User: A glycine at the very end of the target's chain lies within this binding site, among acidic residues and hydrophobic patches. The target is a glyoxalase from Bacillota, and the binder is a nanobody, numbered sequentially rather than by an antibody scheme.

Target: MYDKLTIKAFLDNQLKLFPEKVAEDEQEAAEFLEDVCATVCKNKKEVMEYLEDAMDISGMSEEEILSSEEVFAIGDGRYLIVEG

Starting nanobody: EVQLVESGGGVVQPGGSLRLSCAASGFTVSSAPMNWYRQAAGIERELIASIGRKGRIHYVKSVKGRFTISRDNSENTMYLQMNSLRAEDTGLYYCATALRYPGEPTREYHWGQGTLVTVSS

Here is the predicted structure of the unmutated complex.
């Protein structure tokens, strides 16, 4: 279950991760996020910890890691991680 | 060199079944997210099914319950089992993957050539 800010962050920025839209509205975006079990991280540290397990981040700066295609800033200090 | 080769398309009557294959080389199918897209004539390509590295699966509403995505690591191949086919399922079916090289924040998207599925009476 994802809040509206999180859903909107993905809906508005999904082309960062996908070459074409996978969701046209908030309902489709929420369904997509649930299906892929997207993770909400409460801060940058949680993003680093999550991505360390999910991809090789050695040698990458914090800025590079946070700019990864899978990472969406929610806008309130939280981040959404979407695999796709 | 990364390559994706689709096969298994063909002509089938409504209600029929087909199994598409996406043979991969240059990477391991379990190491990256894998996707099926389809493109009907005159329409933009659309995602229809995806499977993540950890096995999480998504289907769009129009195929959910009828299509099943899977992969076989021993054959390095992704599959799309399509049941209860309808005329609107007609189109060119592509597999795709997004690959990340170590230390890179961005990924490279790779596409197969597509395999044609025609559903007609």
């Amino acid at each position: 279950m994802y809040d509206k800010l999180t859903i909107k962050a993905f809906l508005d920025n999904q082309l960062k991760l996908f070459p074409e839209k996978v969701a046209e509205d908030e309902q489709e975006a929420a369904e997509f996020l649930e299906d892929v079990c997207a993770t909400v991280c409460k801060n940058k540290k949680e993003v680093m910890e999550y991505l360390e397990d999910a991809m090789d981040i050695s040698g990458m700066s914090e800025e590079e890691i946070l700019s990864s295609e899978e990472v969406f800033a929610i806008g309130d200090g939280r981040y959404l991680i979407v695999e796709g | 060199e990364v390559q994706l080769v689709e096969s298994g398309g063909g002509v089938v009557q409504p209600g029929g079944s087909l199994r598409l294959s996406c043979a991969a080389s240059g990477f391991t199918v379990s190491s990256a997210p894998m996707n099926w897209y389809r493109q009907a004539a005159g329409i933009e390509r659309e995602l229809i099914a995806s499977i993540g590295r950890k096995g999480r699966i998504h289907y769009v509403k129009s195929v959910k319950g009828r299509f099943t995505i899977s992969r076989d690591n021993s054959e390095n191949t992704m599959y799309l089992q399509m049941n209860s086919l309808r005329a609107e399922d007609t189109g060119l079916y592509y597999c795709a993957t997004a690959l990340r090289y170590p230390g890179e924040p961005t990924r490279e998207y790779h596409w197969g050539q597509g395999t044609l599925v025609t559903v007609s009476s």

How are changes judged?

Model: All structures and binding effects are computed, not measured. Each trial is compared with the template, the best design so far.

User: Does P102N with P105R, in the binder's CDR3, bring about stronger binding than the start?

Model: No, predicted binding weakens. Binder P105 rests against target M60 and shares a backbone hydrogen bond with E69, while P102 grazes target D56. The variant cannot be placed reliably. The prolines may hold the loop's shape, but neither change is isolated.

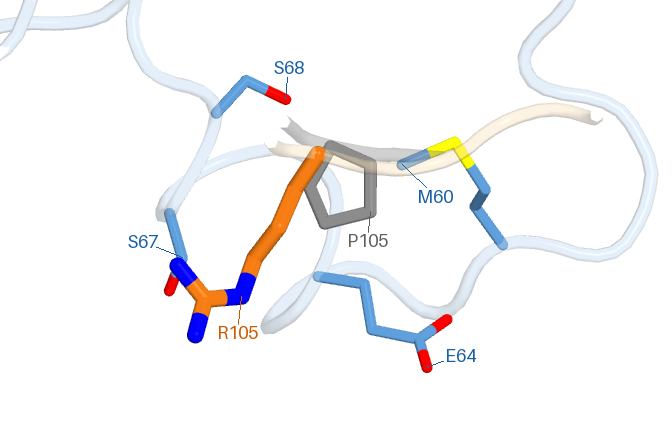
P105R near target M60, E64, S67 and S68, with the old side chain gray, the new one orange and target residues blue. In every panel, a dashed line is a polar contact in that particular model; a bond that most other predictions lack is treated as absent in the text.

User: Suppose someone swaps in R56Y, in CDR2. Is that an upgrade?

Model: Yes, a predicted upgrade, and it becomes the template. Both side chains lie against target V36 and C37, and an aromatic ring probably suits that nonpolar pair better than a charged chain.

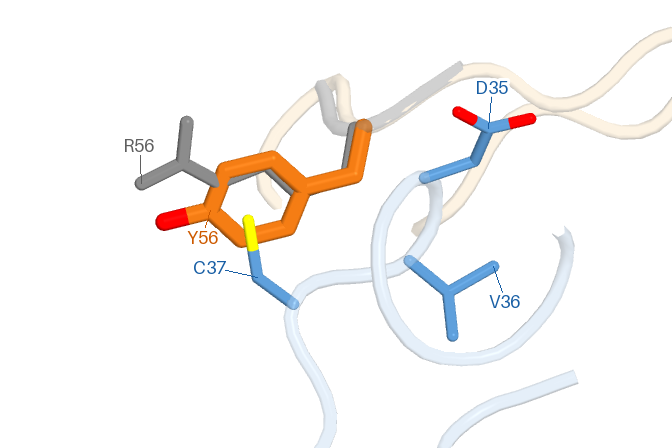
R56Y beside target D35, V36 and C37.

User: True or false: the Y56K variant binds less tightly than the template.

Model: True, it is predicted to bind less tightly, so Y56 stays. Lysine also reaches target V36 and C37, but like arginine it is flexible and charged, apparently a poorer match here.

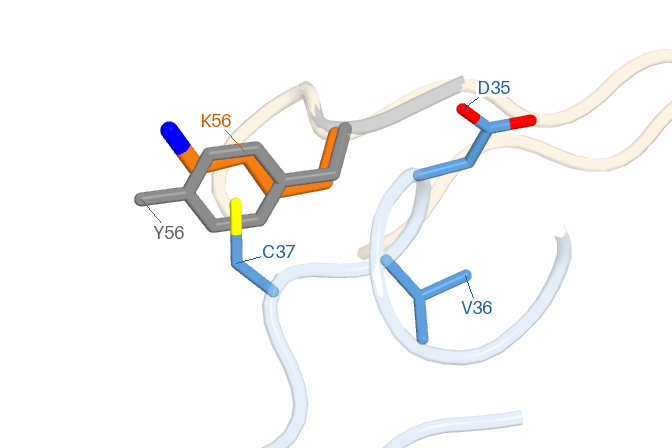
Y56K beside target D35, V36 and C37.

User: Could Y56R with P105L cost the binder some grip?

Model: Yes, the modelled grip loosens. Position 56 returns to the less favored arginine against target V36 and C37. Binder L105 meets target E64, giving up proline's M60 contact and backbone bond to E69, though its share of the loss is unclear.

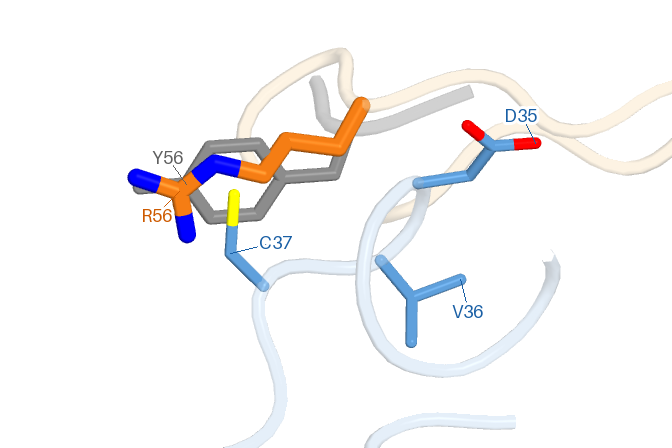
Y56R beside target D35, V36 and C37.

User: Judge E104I, in CDR3: does binding drop?

Model: No, predicted binding holds steady, and the template stays. Either residue only brushes target M60. Binder P105 and T106 lose their contacts with target E69, at no evident net cost.

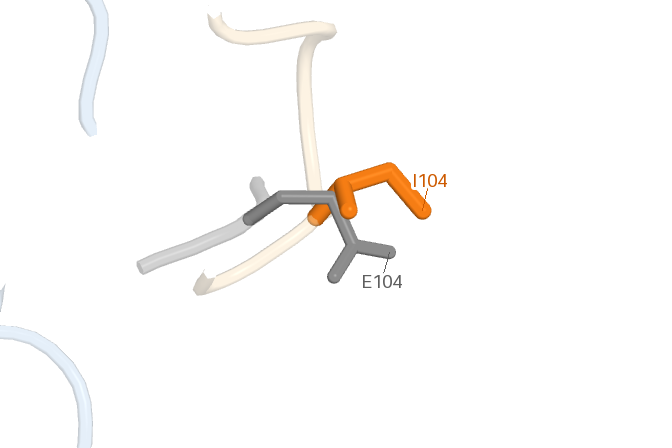
E104I, with no target residue close enough to draw.

User: Does Y59R in CDR2, together with E104S, improve binding?

Model: Yes, predicted binding improves, and both changes join the template. Before and after, position 59 only skims target D35, and 104 skims M60, so contacts do not explain the gain. Adding a positive charge and removing a negative one may suit this acidic target, although removing that negative charge through E104I brings no benefit.

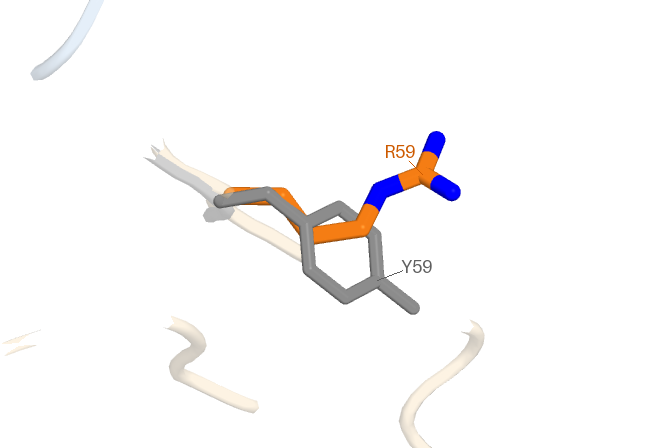
Y59R, with no target residue close enough to draw.

User: Does Y109F, in CDR3, bring about stronger binding than the template's?

Model: No, predicted binding weakens sharply. Binder Y109 sits against target P19, while phenylalanine touches L17, F18 and P19. That wider contact does not explain the loss, but the missing hydroxyl may matter.

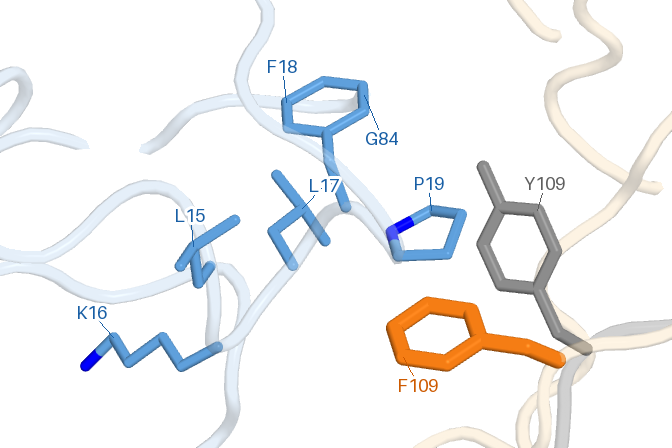
Y109F among target L15, K16, L17, F18, P19 and G84.

User: Suppose N35H goes into CDR1 and R107N into CDR3. Is that an upgrade?

Model: No, a predicted downgrade. Binder H35 gains a hydrogen bond to the backbone of target G84, which N35 scarcely reaches. Binder R107 lies against target L17, bonds to its backbone and forms salt bridges with E69 and E70. N107 hydrogen-bonds to both glutamates but loses L17 and the charge pairing, which plausibly outweighs any gain at 35.

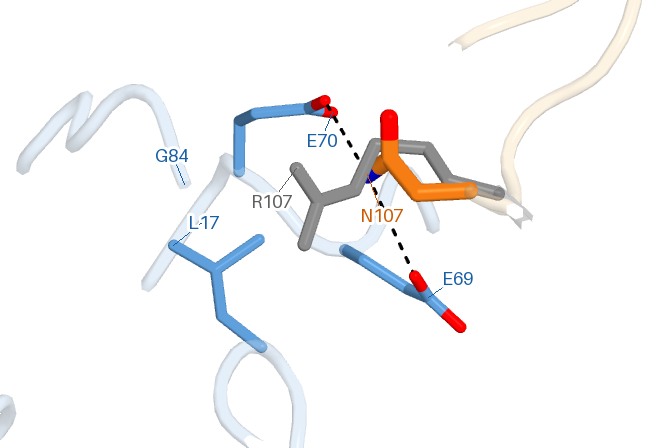
R107N near target L17, E69, E70 and G84.

User: True or false: with R100K and R107G in CDR3, the nanobody binds less tightly.

Model: True, it is predicted to bind far less tightly, and no dependable bound structure emerges. In the template, R100 leans on target M55 and pairs with E70. Lysine keeps the charge with less reach, while glycine removes the side chain linking target L17, E69 and E70. Either change could be responsible.

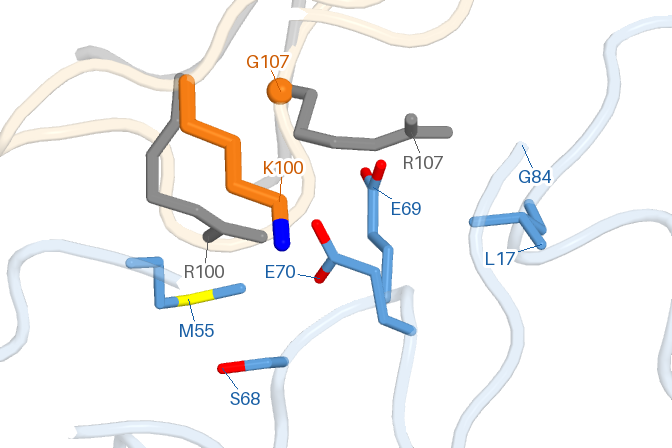
R107G and R100K laid onto the earlier design's pose, with target L17, M55, S68, E69, E70 and G84.

User: Could P105H with R107F cost some grip?

Model: Yes, the computed grip loosens greatly, again without a trustworthy placement. Phenylalanine cannot form arginine's salt bridges with target E69 and E70, and histidine may unsettle the loop beside M60. The two effects cannot be separated.

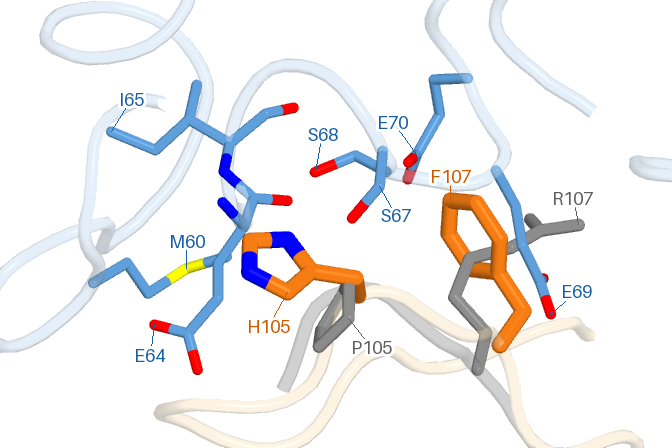
R107F and P105H laid onto the earlier design's pose, with target M60, E64, I65, S67, S68, E69 and E70.

User: Judge G52A, in CDR2: does binding drop?

Model: No, it holds steady in the prediction, and G52 stays. Glycine's faint touch on target E83 disappears, as does the packing of binder R53 against that residue, suggesting neither is crucial.

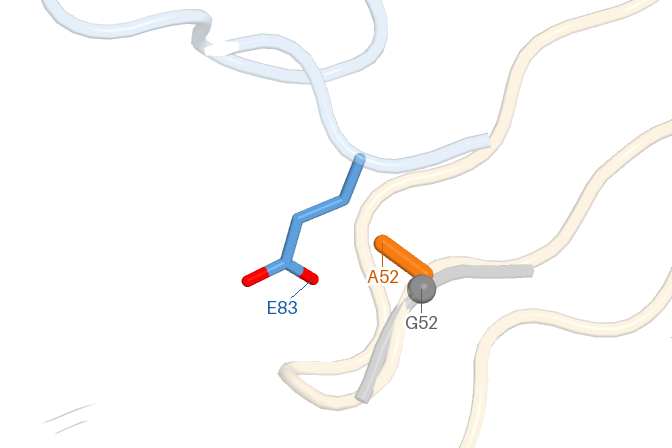
G52A near target E83.

User: Does Y109W improve binding?

Model: Yes, predicted binding improves greatly, and W109 enters the template. It covers target F18 as well as P19, and broad aromatic faces often stack well on proline. Coverage alone cannot be the reason, given Y109F. Tryptophan and tyrosine both carry a hydrogen-bond donor that phenylalanine lacks, which may help, although no such bond appears.

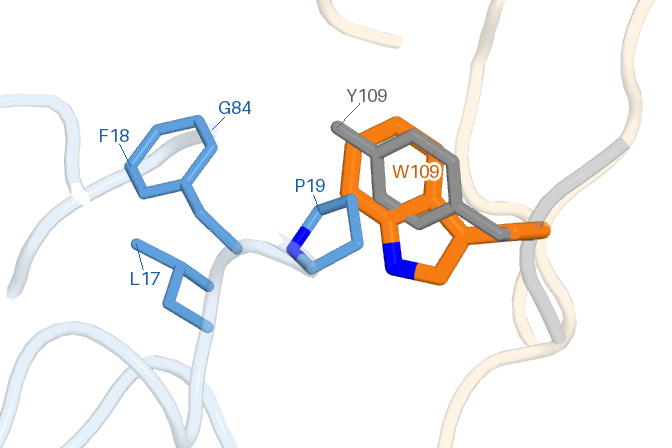
Y109W beside target L17, F18, P19 and G84.

User: Does N35Y bring about stronger binding than this template's?

Model: No, predicted binding matches it, so N35 stays. Tyrosine trades a marginal contact with target G84 for packing against F18. Binder K54 gains a salt bridge to target E83, while binder P33 loses touch with E83 and G84, so the effects may cancel.

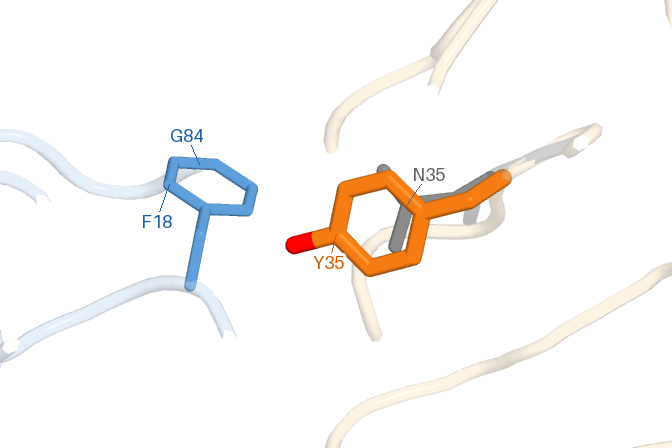
N35Y near target F18 and G84.

User: Suppose someone swaps in Y56N and R100G. Is that an upgrade?

Model: No, a large predicted downgrade. Binder N56 still meets target V36 and C37 and adds hydrogen bonds to the backbones of D35 and V36. G100, however, loses target M55 and E70. Elsewhere, binder R53 loses its bond to target A54 and R107 its packing against E69, while P105 picks up target S68. Losing R100 is a likely cause, but losing the ring at 56 may contribute.

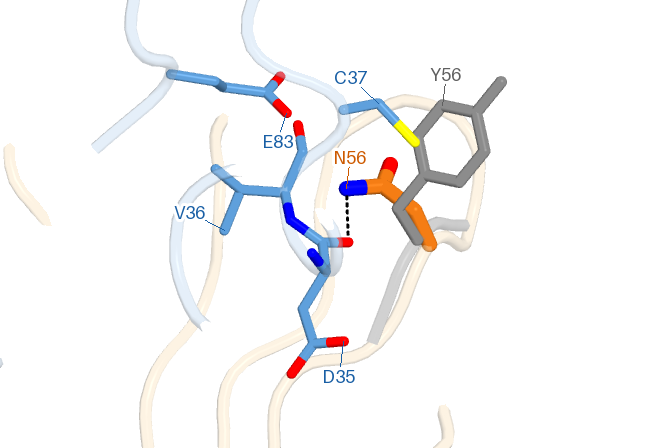
Y56N beside target D35, V36, C37 and E83.

User: True or false: the CDR2 variant R53F binds less tightly than the template.

Model: True, it is expected to bind less tightly. Binder R53 hydrogen-bonds to the backbone of target A54 and forms a salt bridge with E83. Phenylalanine touches both and bonds to E83 through its own backbone, which apparently cannot replace arginine's polar interactions.

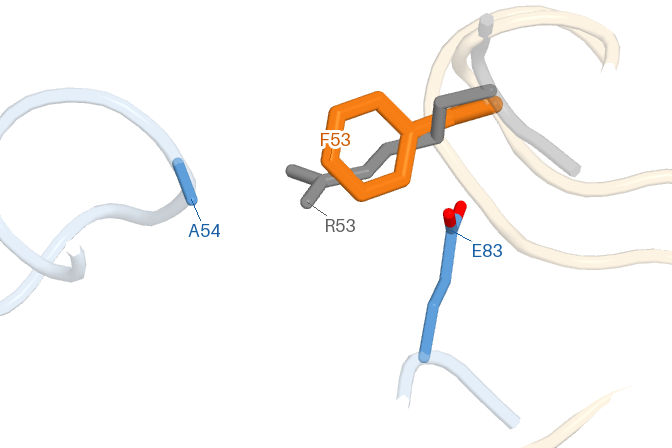
R53F beside target A54 and E83.

User: Could T106V, in CDR3, cost some grip?

Model: No, the modelled grip stays as before, and T106 is kept. The similarly shaped valine also rests on target E69, though binder R107 stops packing there. Threonine's hydroxyl seems dispensable.

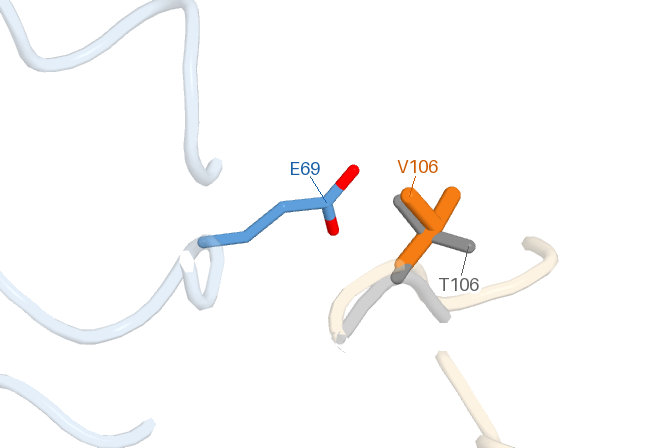
T106V beside target E69.

User: Which design ranks highest overall?

Model: The one carrying R56Y, Y59R, E104S and Y109W. It is predicted to bind far better than the start, with a confidently modelled interface.

Its sequence: EVQLVESGGGVVQPGGSLRLSCAASGFTVSSAPMNWYRQAAGIERELIASIGRKGYIHRVKSVKGRFTISRDNSENTMYLQMNSLRAEDTGLYYCATALRYPGSPTREWHWGQGTLVTVSS

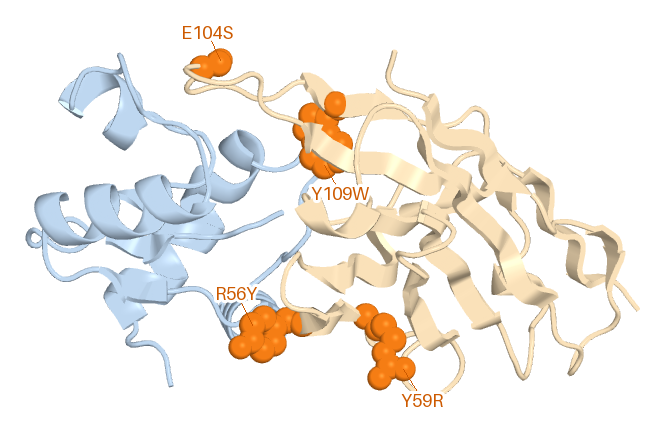
The whole final complex, with the target pale blue, the binder pale orange and side chains that differ from the start as orange spheres.

User: What does this target want from a binder?

Model: The predictions favor aromatic rings on its hydrophobic patches: tryptophan at binder position 109 over target F18 and P19, and tyrosine at 56 over V36 and C37. They favor arginines facing its acids, with 53 at target E83, 100 at E70 and 107 at E69, though only R53 is tested alone. Proline at 105 beside target M60, and R59 paired with S104, are also favored, on the evidence of combined changes.

They disfavor phenylalanine at 109 or 53, lysine or arginine at 56, and combinations that replace the CDR3 arginines or prolines. The single changes at 35, 52, 104 and 106 make little predicted difference.